# A nanobody against the helix and strand edge of acylphosphatase

A leucine sits on a helix of bacterial acylphosphatase, flanked by glutamines and close to the edge of a beta sheet. What should a nanobody offer this part of its target? Nothing here was measured in an experiment: structures and binding outcomes alike are computed predictions.

Target sequence: MQRVKLTVHGRVQGVGYRYHTQQQAQQLGLVGYVQNQSDGTVEIVAEGDAAAIQQLLSWTQQGPPAARVERVESEALAAGQPFSAFEISK

Starting nanobody: DVQLVESGGGLVQPGGSLRLSCAASGRTFSRYSMGWFRQAPGKEREFIGAINRNGKLAYYAVSEKGRFTISRDNSKNTLYLQMNSLRPEDTAVYYCAASRIDDFEMKEGDVDYWGQGTLVTVSS

Backbone model:
């Protein structure tokens, strides 16, 4: 069980990134959230099995067809309050 | 074979910054995930972070708290570590590492090549 925070840089807002992230994370059995940031990035927090997180990280580098992902930074997080689902957070 | 040579270490005051470089000699640098480790005196070597083959995904250990940035330039066969807000507990020998396994984190047992290390001393 791992928890990570991702910051996705590029042309990643207004391109369906959050919707498709939720779809991918739910299919992988991950919990957490995805959120647009005021600086133009997308923030993702995901918790689950290491293999599922690796698959999500692989997908986030490409994103949906309309996105242009330049860089993904991820950071291991310590355990925290549990999530019950994977949600889009404004 | 890949040979890795770190540079940029030295003495810096607390709060200061350093940029470490790792020059790779070899024709297949872009086929390796690259990582940084460090070893403080009397401690086990610890993982700092890693960056995948094309440089799009960087992953950082919990202990960094956003102070370090990893990047790579495949056209120059060079890996970088930008360290900001340095503290005395960052004093260590810093090692460059290369692995053929392209996972988001780099496990020490999966490292194929190590650099010799560069010493960073943070002291007033």
């Amino acid at each position: 069980m791992q928890r990570v925070k991702l910051t996705v840089h590029g042309r990643v807002q207004g391109v369906g990134y959050r919707y498709h992230t939720q779809q991918q994370a739910q299919q992988l059995g991950l919990v957490g959230y995805v959120q647009n940031q005021s600086d133009g990035t997308v923030e993702i927090v995901a918790e689950g099995d290491a293999a599922a997180i690796q698959q999500l990280l692989s997908w986030t580098q490409q994103g949906p067809p309309a996105a242009r992902v330049e860089r993904v930074e991820s950071e291991a997080l310590a355990a925290g309050q549990p999530f019950s689902a994977f949600e889009i957070s404004k | 074979d890949v040979q890795l040579v770190e540079s940029g270490g030295g003495l810096v005051q607390p709060g200061g910054s350093l940029r470490l470089s790792c020059a790779a000699s070899g024709r297949t640098f872009s086929r390796y995930s690259m990582g940084w480790f460090r070893q403080a005196p009397g401690k086990e070597r610890e993982f700092i972070g890693a960056i995948n083959r094309n440089g799009k995904l960087a992953y950082y250990a919990v202990s960094e708290k956003g102070r370090f940035t990893i990047s790579r330039d495949n056209s120059k066969n060079t890996l970088y570590l930008q360290m900001n807000s340095l503290r005395p507990e960052d004093t260590a020998v810093y090692y460059c590492a290369a692995s053929r396994i392209d996972d988001f984190e780099m496990k020490e047992g999966d490292v194929d090549y190590w650099g010799q290390g560069t010493l960073v001393t943070v002291s007033s």

Numbering runs sequentially along each chain, without an antibody scheme. In the starting model, the binder's CDR2 loop and adjoining framework pair backbone to backbone with target Val72, Ser74 and Ala76, while CDR3 meets the helix. Both chains have a Leu57, and the two touch.

## The paired strand and its neighbours

Binder Ala58 hydrogen-bonds through its backbone to target Val72 and Ser74, and binder Asp102 grazes target Gln54. What happens with valine in place of Ala58 and glutamate in place of Asp102?

Result: The pair comes out ahead in the prediction and becomes the current lead. Val58 keeps the backbone bonds, and the backbone of Glu102 bonds to target Gln54. Binder Tyr59 gains contact with target Glu75, while binder Lys56 loses a bond to target Val69. Valine's liking for strands may help, but this step cannot divide the credit.

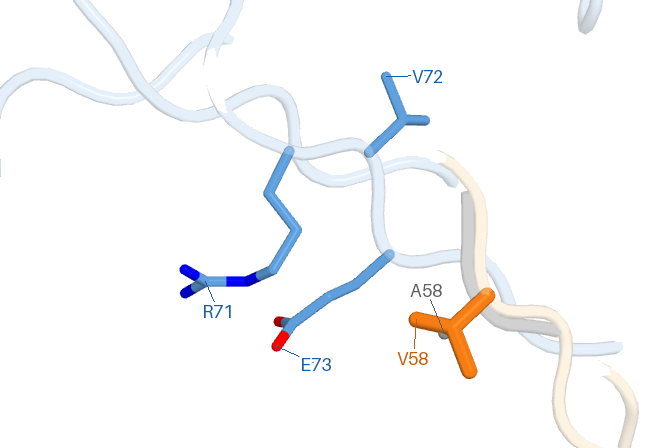
Valine (orange) in place of binder Ala58 (gray), with target Arg71, Val72 and Glu73 in blue. The close-ups each come from a single predicted structure, whose polar contacts are dashed; only those that persist from model to model count as bonds in the text.

Binder Leu57 rests against target Leu57, Gln61 and Val72. How does valine in place of Leu57 fare?

Result: It comes out far behind in the prediction. Valine no longer reaches the target's leucine, and binder Tyr59 and Phe104 also lose some packing. Leucine's length and shape probably let it bridge helix and strand.

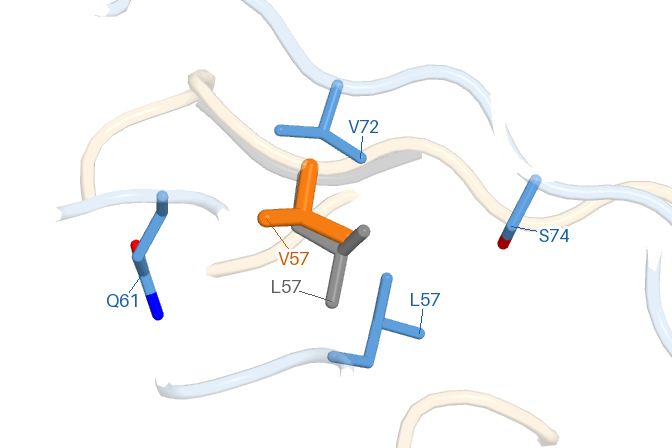
Valine in place of binder Leu57, beside target Leu57, Gln61, Val72 and Ser74.

Binder Lys56 lies against target Gln61 and pairs with the backbone of target Val72, while binder Glu105 hydrogen-bonds to target Gln2. What about leucine in place of Lys56, with asparagine in place of Glu105?

Result: This step comes out about level in the prediction, so the current lead stays. Leu56 keeps the pairing and leans on target Glu70 instead, while Asn105 only brushes target Gln2. Either the old contacts matter little here, or gains and losses cancel.

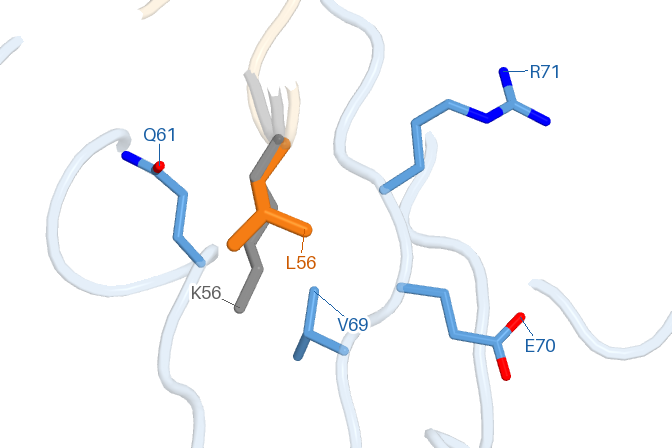
Leucine in place of binder Lys56, near target Gln61, Val69, Glu70 and Arg71.

Binder Arg53 has no lasting contact with the target, and binder Lys56 still meets target Gln61 and Val72. What follows from tryptophan in place of Arg53 and isoleucine in place of Lys56?

Result: In the prediction, the design comes out behind. Trp53 finds no partner either. Ile56 keeps the pairing and touches target Gln61 and Arg71, and the backbone of binder Ile70 bonds to that arginine. These contacts do not explain the setback, and either substitution could be responsible.

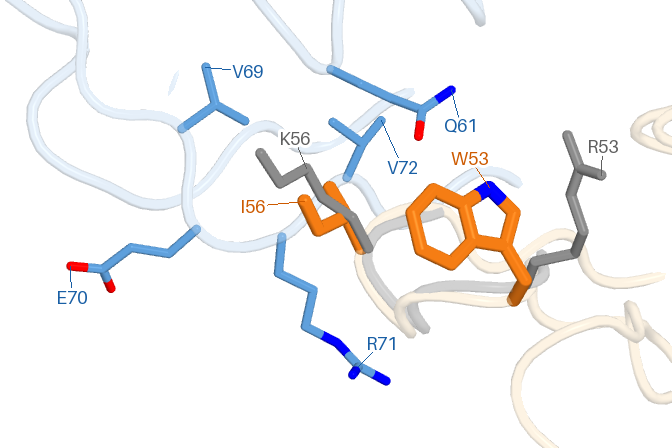
Isoleucine in place of binder Lys56 and tryptophan in place of binder Arg53, with target Gln61, Arg71 and Val72.

## The face of the helix

Binder Asn52 hydrogen-bonds to Gln61 on the target helix. Where does glycine in place of Asn52 leave the design?

Result: Glycine comes out behind in the prediction. It makes no steady target contact, although binder Ile70 gains a backbone bond to target Arg71. The loss of a well-placed amide is a likely cause, and glycine may also loosen the loop.

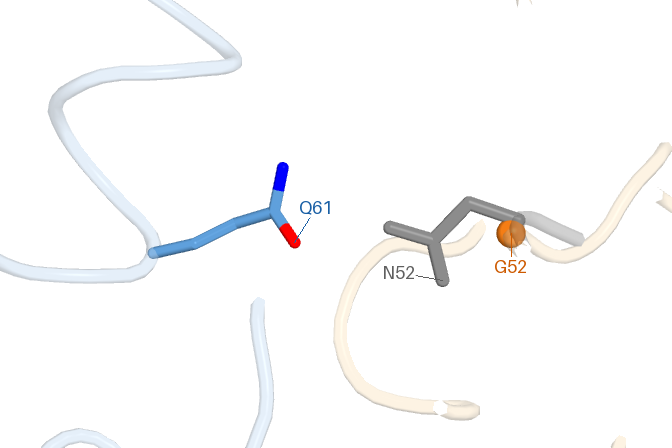
Glycine in place of binder Asn52, opposite target Gln61.

Binder Tyr59 covers target Ser74, Glu75 and Ala76. Binder Phe104 nestles against target Ile53, Gln54 and Leu57, its backbone bonded to that glutamine. What do arginine in place of Tyr59 and tyrosine in place of Phe104 do together?

Result: They come out far behind in the prediction, with no reliable bound arrangement from which to read contacts. A hydroxyl could be costly on the greasy helix patch, as could a flexible charge replacing the ring at 59, but neither is tested alone.

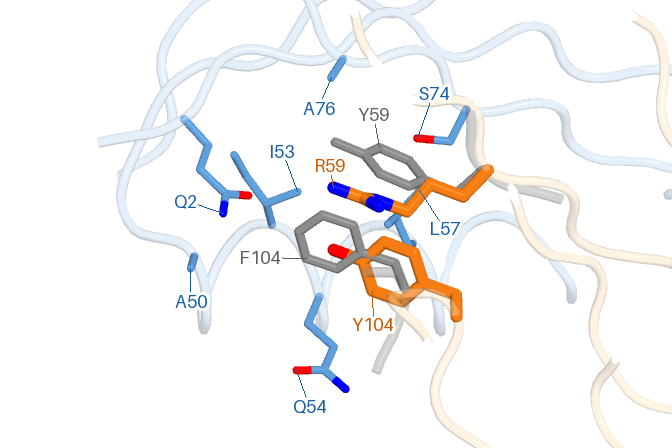
Tyrosine in place of binder Phe104 and arginine in place of binder Tyr59, with target Ile53, Gln54, Leu57, Ser74 and Ala76.

Binder Leu57 and Phe104 both press on the target's Leu57. What would you expect from asparagine in place of binder Leu57, again with tyrosine in place of Phe104?

Result: This pair also comes out far behind in the prediction, and the binder cannot be placed with confidence. Both substitutions add polarity around the target's leucine, which plausibly suits it poorly. Tyr104 is common to both setbacks, though that does not prove it the cause.

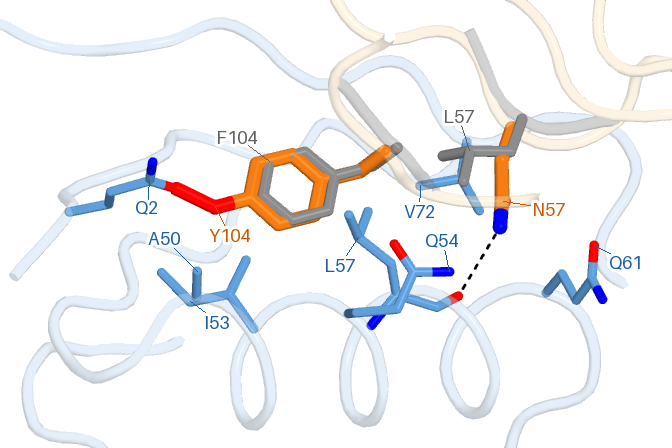
Asparagine in place of binder Leu57 and tyrosine in place of binder Phe104, with target Ile53, Leu57, Gln61 and Val72.

Consider the binder's ring on target Ile53, Gln54 and Leu57 by itself. How does glutamine in place of Phe104 compare?

Result: Glutamine comes out far behind in the prediction. It hydrogen-bonds to target Gln54 and Ser74 and still touches target Leu57, but leaves Ile53. Binder Val58 also loses a bond to target Ser74, and binder Tyr59 its contact with target Glu75. New polar bonds apparently cannot replace a broad nonpolar ring here.

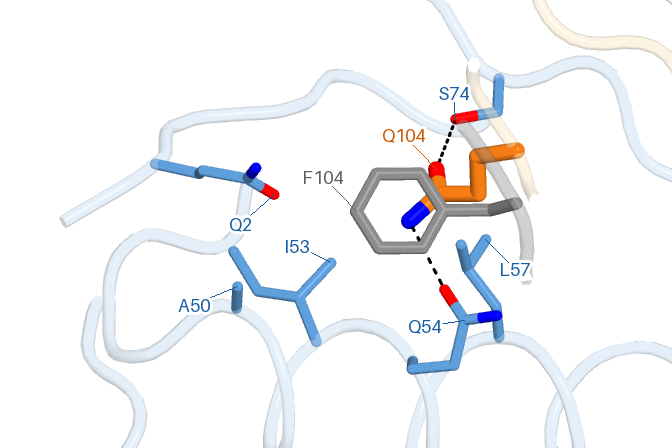
Glutamine in place of binder Phe104, among target Ile53, Gln54, Leu57 and Ser74.

## Side chains along the strand edge

Binder Val58 holds target Val72 and Ser74 through its backbone alone. What comes of tyrosine in place of Val58?

Result: The variant comes out far behind in the prediction. The ring lies on target Arg71 and Glu73 and the strand pairing survives, but an additional backbone bond to target Ser74 goes, as does binder Tyr59's contact with target Glu75. New contacts from binder Asn54 to target Gln61 and binder Phe104 to target Ala50 suggest that the bulk shifts the binder's seating.

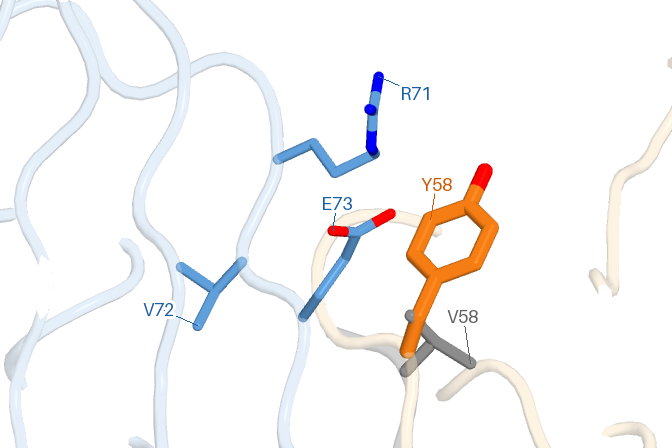
Tyrosine in place of binder Val58, beside target Arg71, Val72 and Glu73.

Binder Val58 pairs with the target strand, and the backbone of binder Glu102 bonds to target Gln54. What if we put glutamate in place of Val58 and asparagine in place of Glu102?

Result: Together they come out behind in the prediction. Glu58 forms a salt bridge with target Arg71 but also sits near the like charge of target Glu73. Asn102 loses touch with the target, binder Phe104 loses its backbone bond to target Gln54, and binder Tyr59 slips off target Glu75 and Ala76.

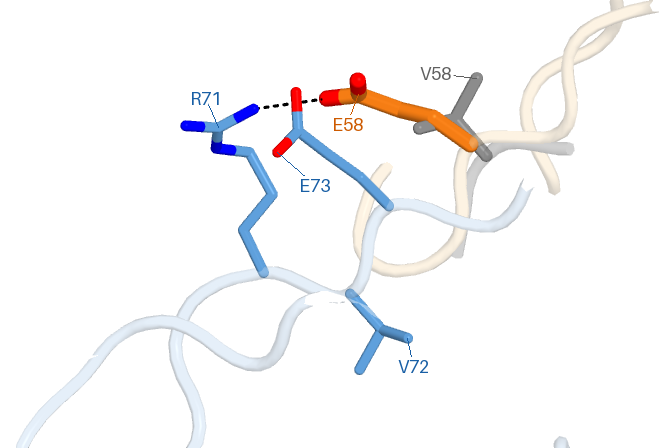
Glutamate in place of binder Val58, with target Arg71, Val72 and Glu73.

Now keep binder Glu102 and change only the residue paired with target Val72 and Ser74. How does glutamate in place of Val58 do alone?

Result: It too comes out behind the current lead in the prediction. The salt bridge and the nearby like charge both recur. Binder Asp103 gains a bond to target Gln54 while binder Phe104 loses its own, and binder Tyr59 leaves target Ala76. Repulsion and the cost of shedding water may outweigh the salt bridge.

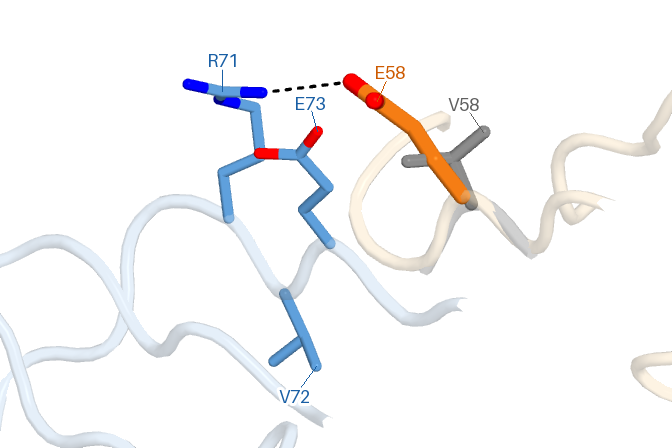
Glutamate in place of binder Val58, near target Arg71, Val72 and Glu73.

At the same binder position, still paired with target Val72 and Ser74, what about threonine in place of Val58?

Result: Threonine comes out ahead in the prediction and joins Glu102 in the current lead. Its backbone bonds match valine's, and binder Lys56 regains its bond to the backbone of target Val69. Threonine keeps valine's compact, strand-favoring branched shape, and its uncharged hydroxyl may better suit the polar surroundings.

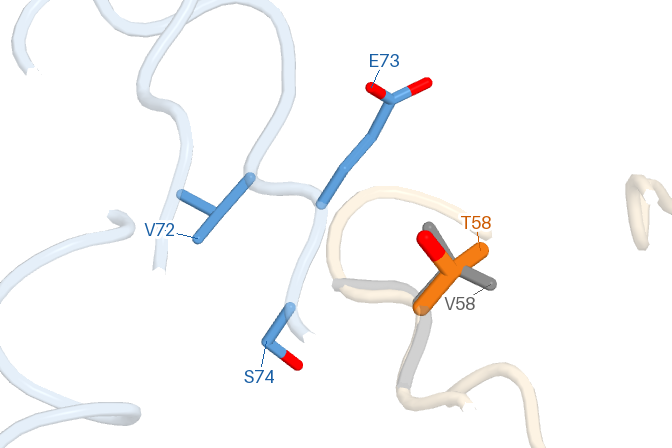
Threonine in place of binder Val58, alongside target Val72, Glu73 and Ser74.

Next door, binder Tyr59 lies across target Ser74, Glu75 and Ala76. What does histidine in place of Tyr59 bring?

Result: In the prediction this step comes out ahead, and His59 is carried forward. The smaller ring keeps that packing and hydrogen-bonds to target Ser74, while binder Thr58 gives up its additional bond to that serine. Binder Lys56 now rests on target Val69, and binder Glu105 bonds to target Gln2. A ring that both packs and bonds seems well matched to this spot.

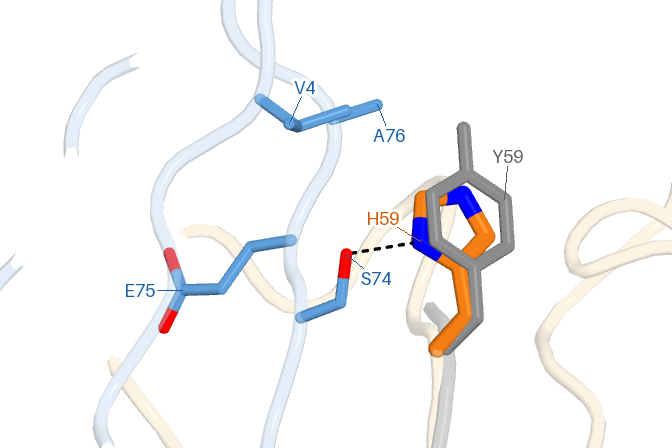
Histidine in place of binder Tyr59, with target Val4, Ser74, Glu75 and Ala76.

## Between helix and strand

Binder Leu57 spans target Leu57, Gln61 and Val72, while binder His59 covers target Ser74 through Ala76. What happens with isoleucine in place of Leu57 and tyrosine in place of His59?

Result: The combination comes out far behind in the prediction. Ile57 misses target Val72, Tyr59 touches only target Ser74, and binder Lys56 loses contacts around target Gln61, Val69 and Glu70. Undoing the histidine probably explains part of the drop, and isoleucine, branched near the backbone like valine, may fit poorly too.

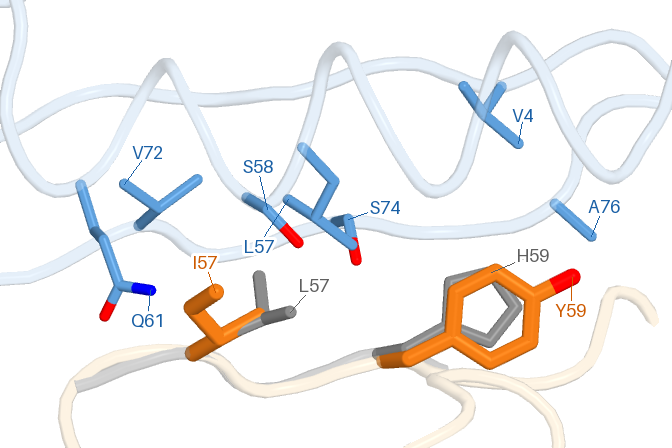
Isoleucine in place of binder Leu57 and tyrosine in place of binder His59, with target Leu57, Gln61, Val72, Ser74 and Ala76.

In the current lead, binder Lys56 bonds to the backbones of target Gln61 and Val69, lies against both and Glu70, and pairs with target Val72. How does asparagine in place of Lys56 fare?

Result: Asparagine comes out behind in the prediction. Only the backbone pairing remains, presumably because the side chain is too short to reach lysine's partners.

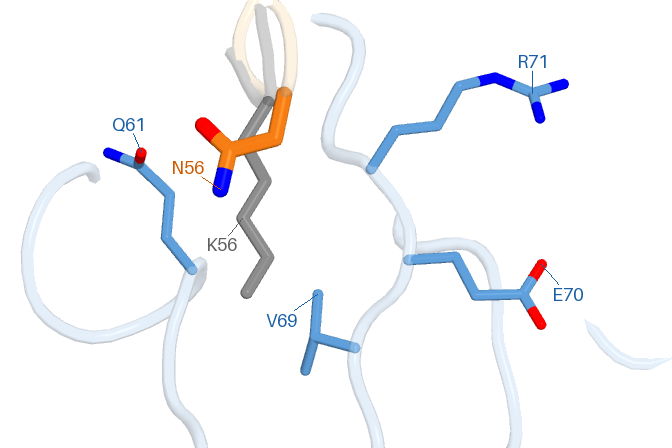
Asparagine in place of binder Lys56, near target Gln61, Val69, Glu70 and Arg71.

Binder Asn52 still hydrogen-bonds to target Gln61. What is the effect of glutamine in place of Asn52?

Result: The longer amide comes out behind in the prediction. The bond persists, so the contacts offer no explanation, though the extra flexibility may carry a cost.

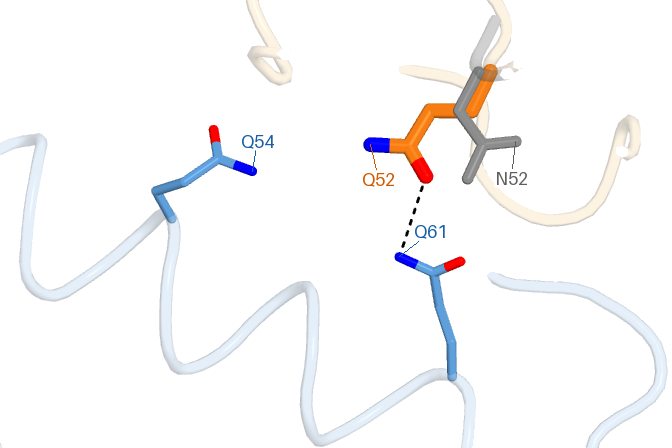
Glutamine in place of binder Asn52, with target Gln54 and Gln61.

## The whole interface

The best design carries threonine in place of Ala58, histidine in place of Tyr59 and glutamate in place of Asp102. It comes out far ahead of the start in the prediction, with a confidently modelled interface.

Final nanobody: DVQLVESGGGLVQPGGSLRLSCAASGRTFSRYSMGWFRQAPGKEREFIGAINRNGKLTHYAVSEKGRFTISRDNSKNTLYLQMNSLRPEDTAVYYCAASRIEDFEMKEGDVDYWGQGTLVTVSS

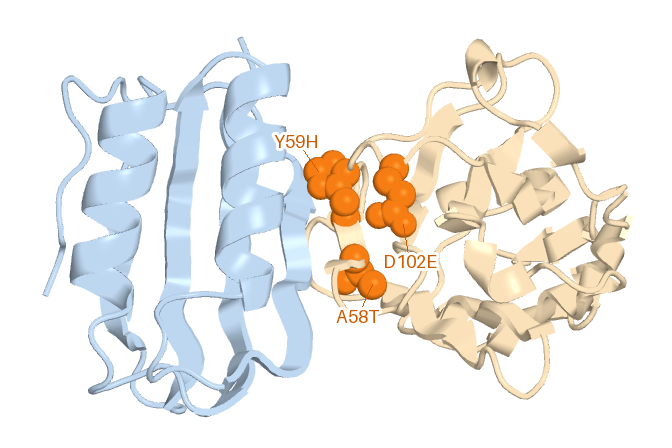
The final complex, with the target pale blue, the binder pale orange and the substituted side chains as orange spheres.

What, then, does this target want? The predictions favor a binder strand whose backbone at positions 56, 58 and 60 pairs with target Val72, Ser74 and Ala76. Beside it, they favor nonpolar cover for the helix from binder Leu57 and Phe104. Every step that altered either residue came out far behind, so shorter, differently branched or more polar replacements look risky.

At binder position 58, the predictions prefer a small, branched, uncharged side chain, with threonine the best tried. At 59 they prefer histidine, at 52 the short amide of asparagine, and at 56 the reach of lysine, although leucine was tolerated in an earlier paired step. Binder Glu102 is retained, but its own contribution was never isolated.

They argue against a bulky ring or a negative charge at binder position 58, and against trading the ring at 104 for hydrogen bonds, even where such substitutions create new contacts.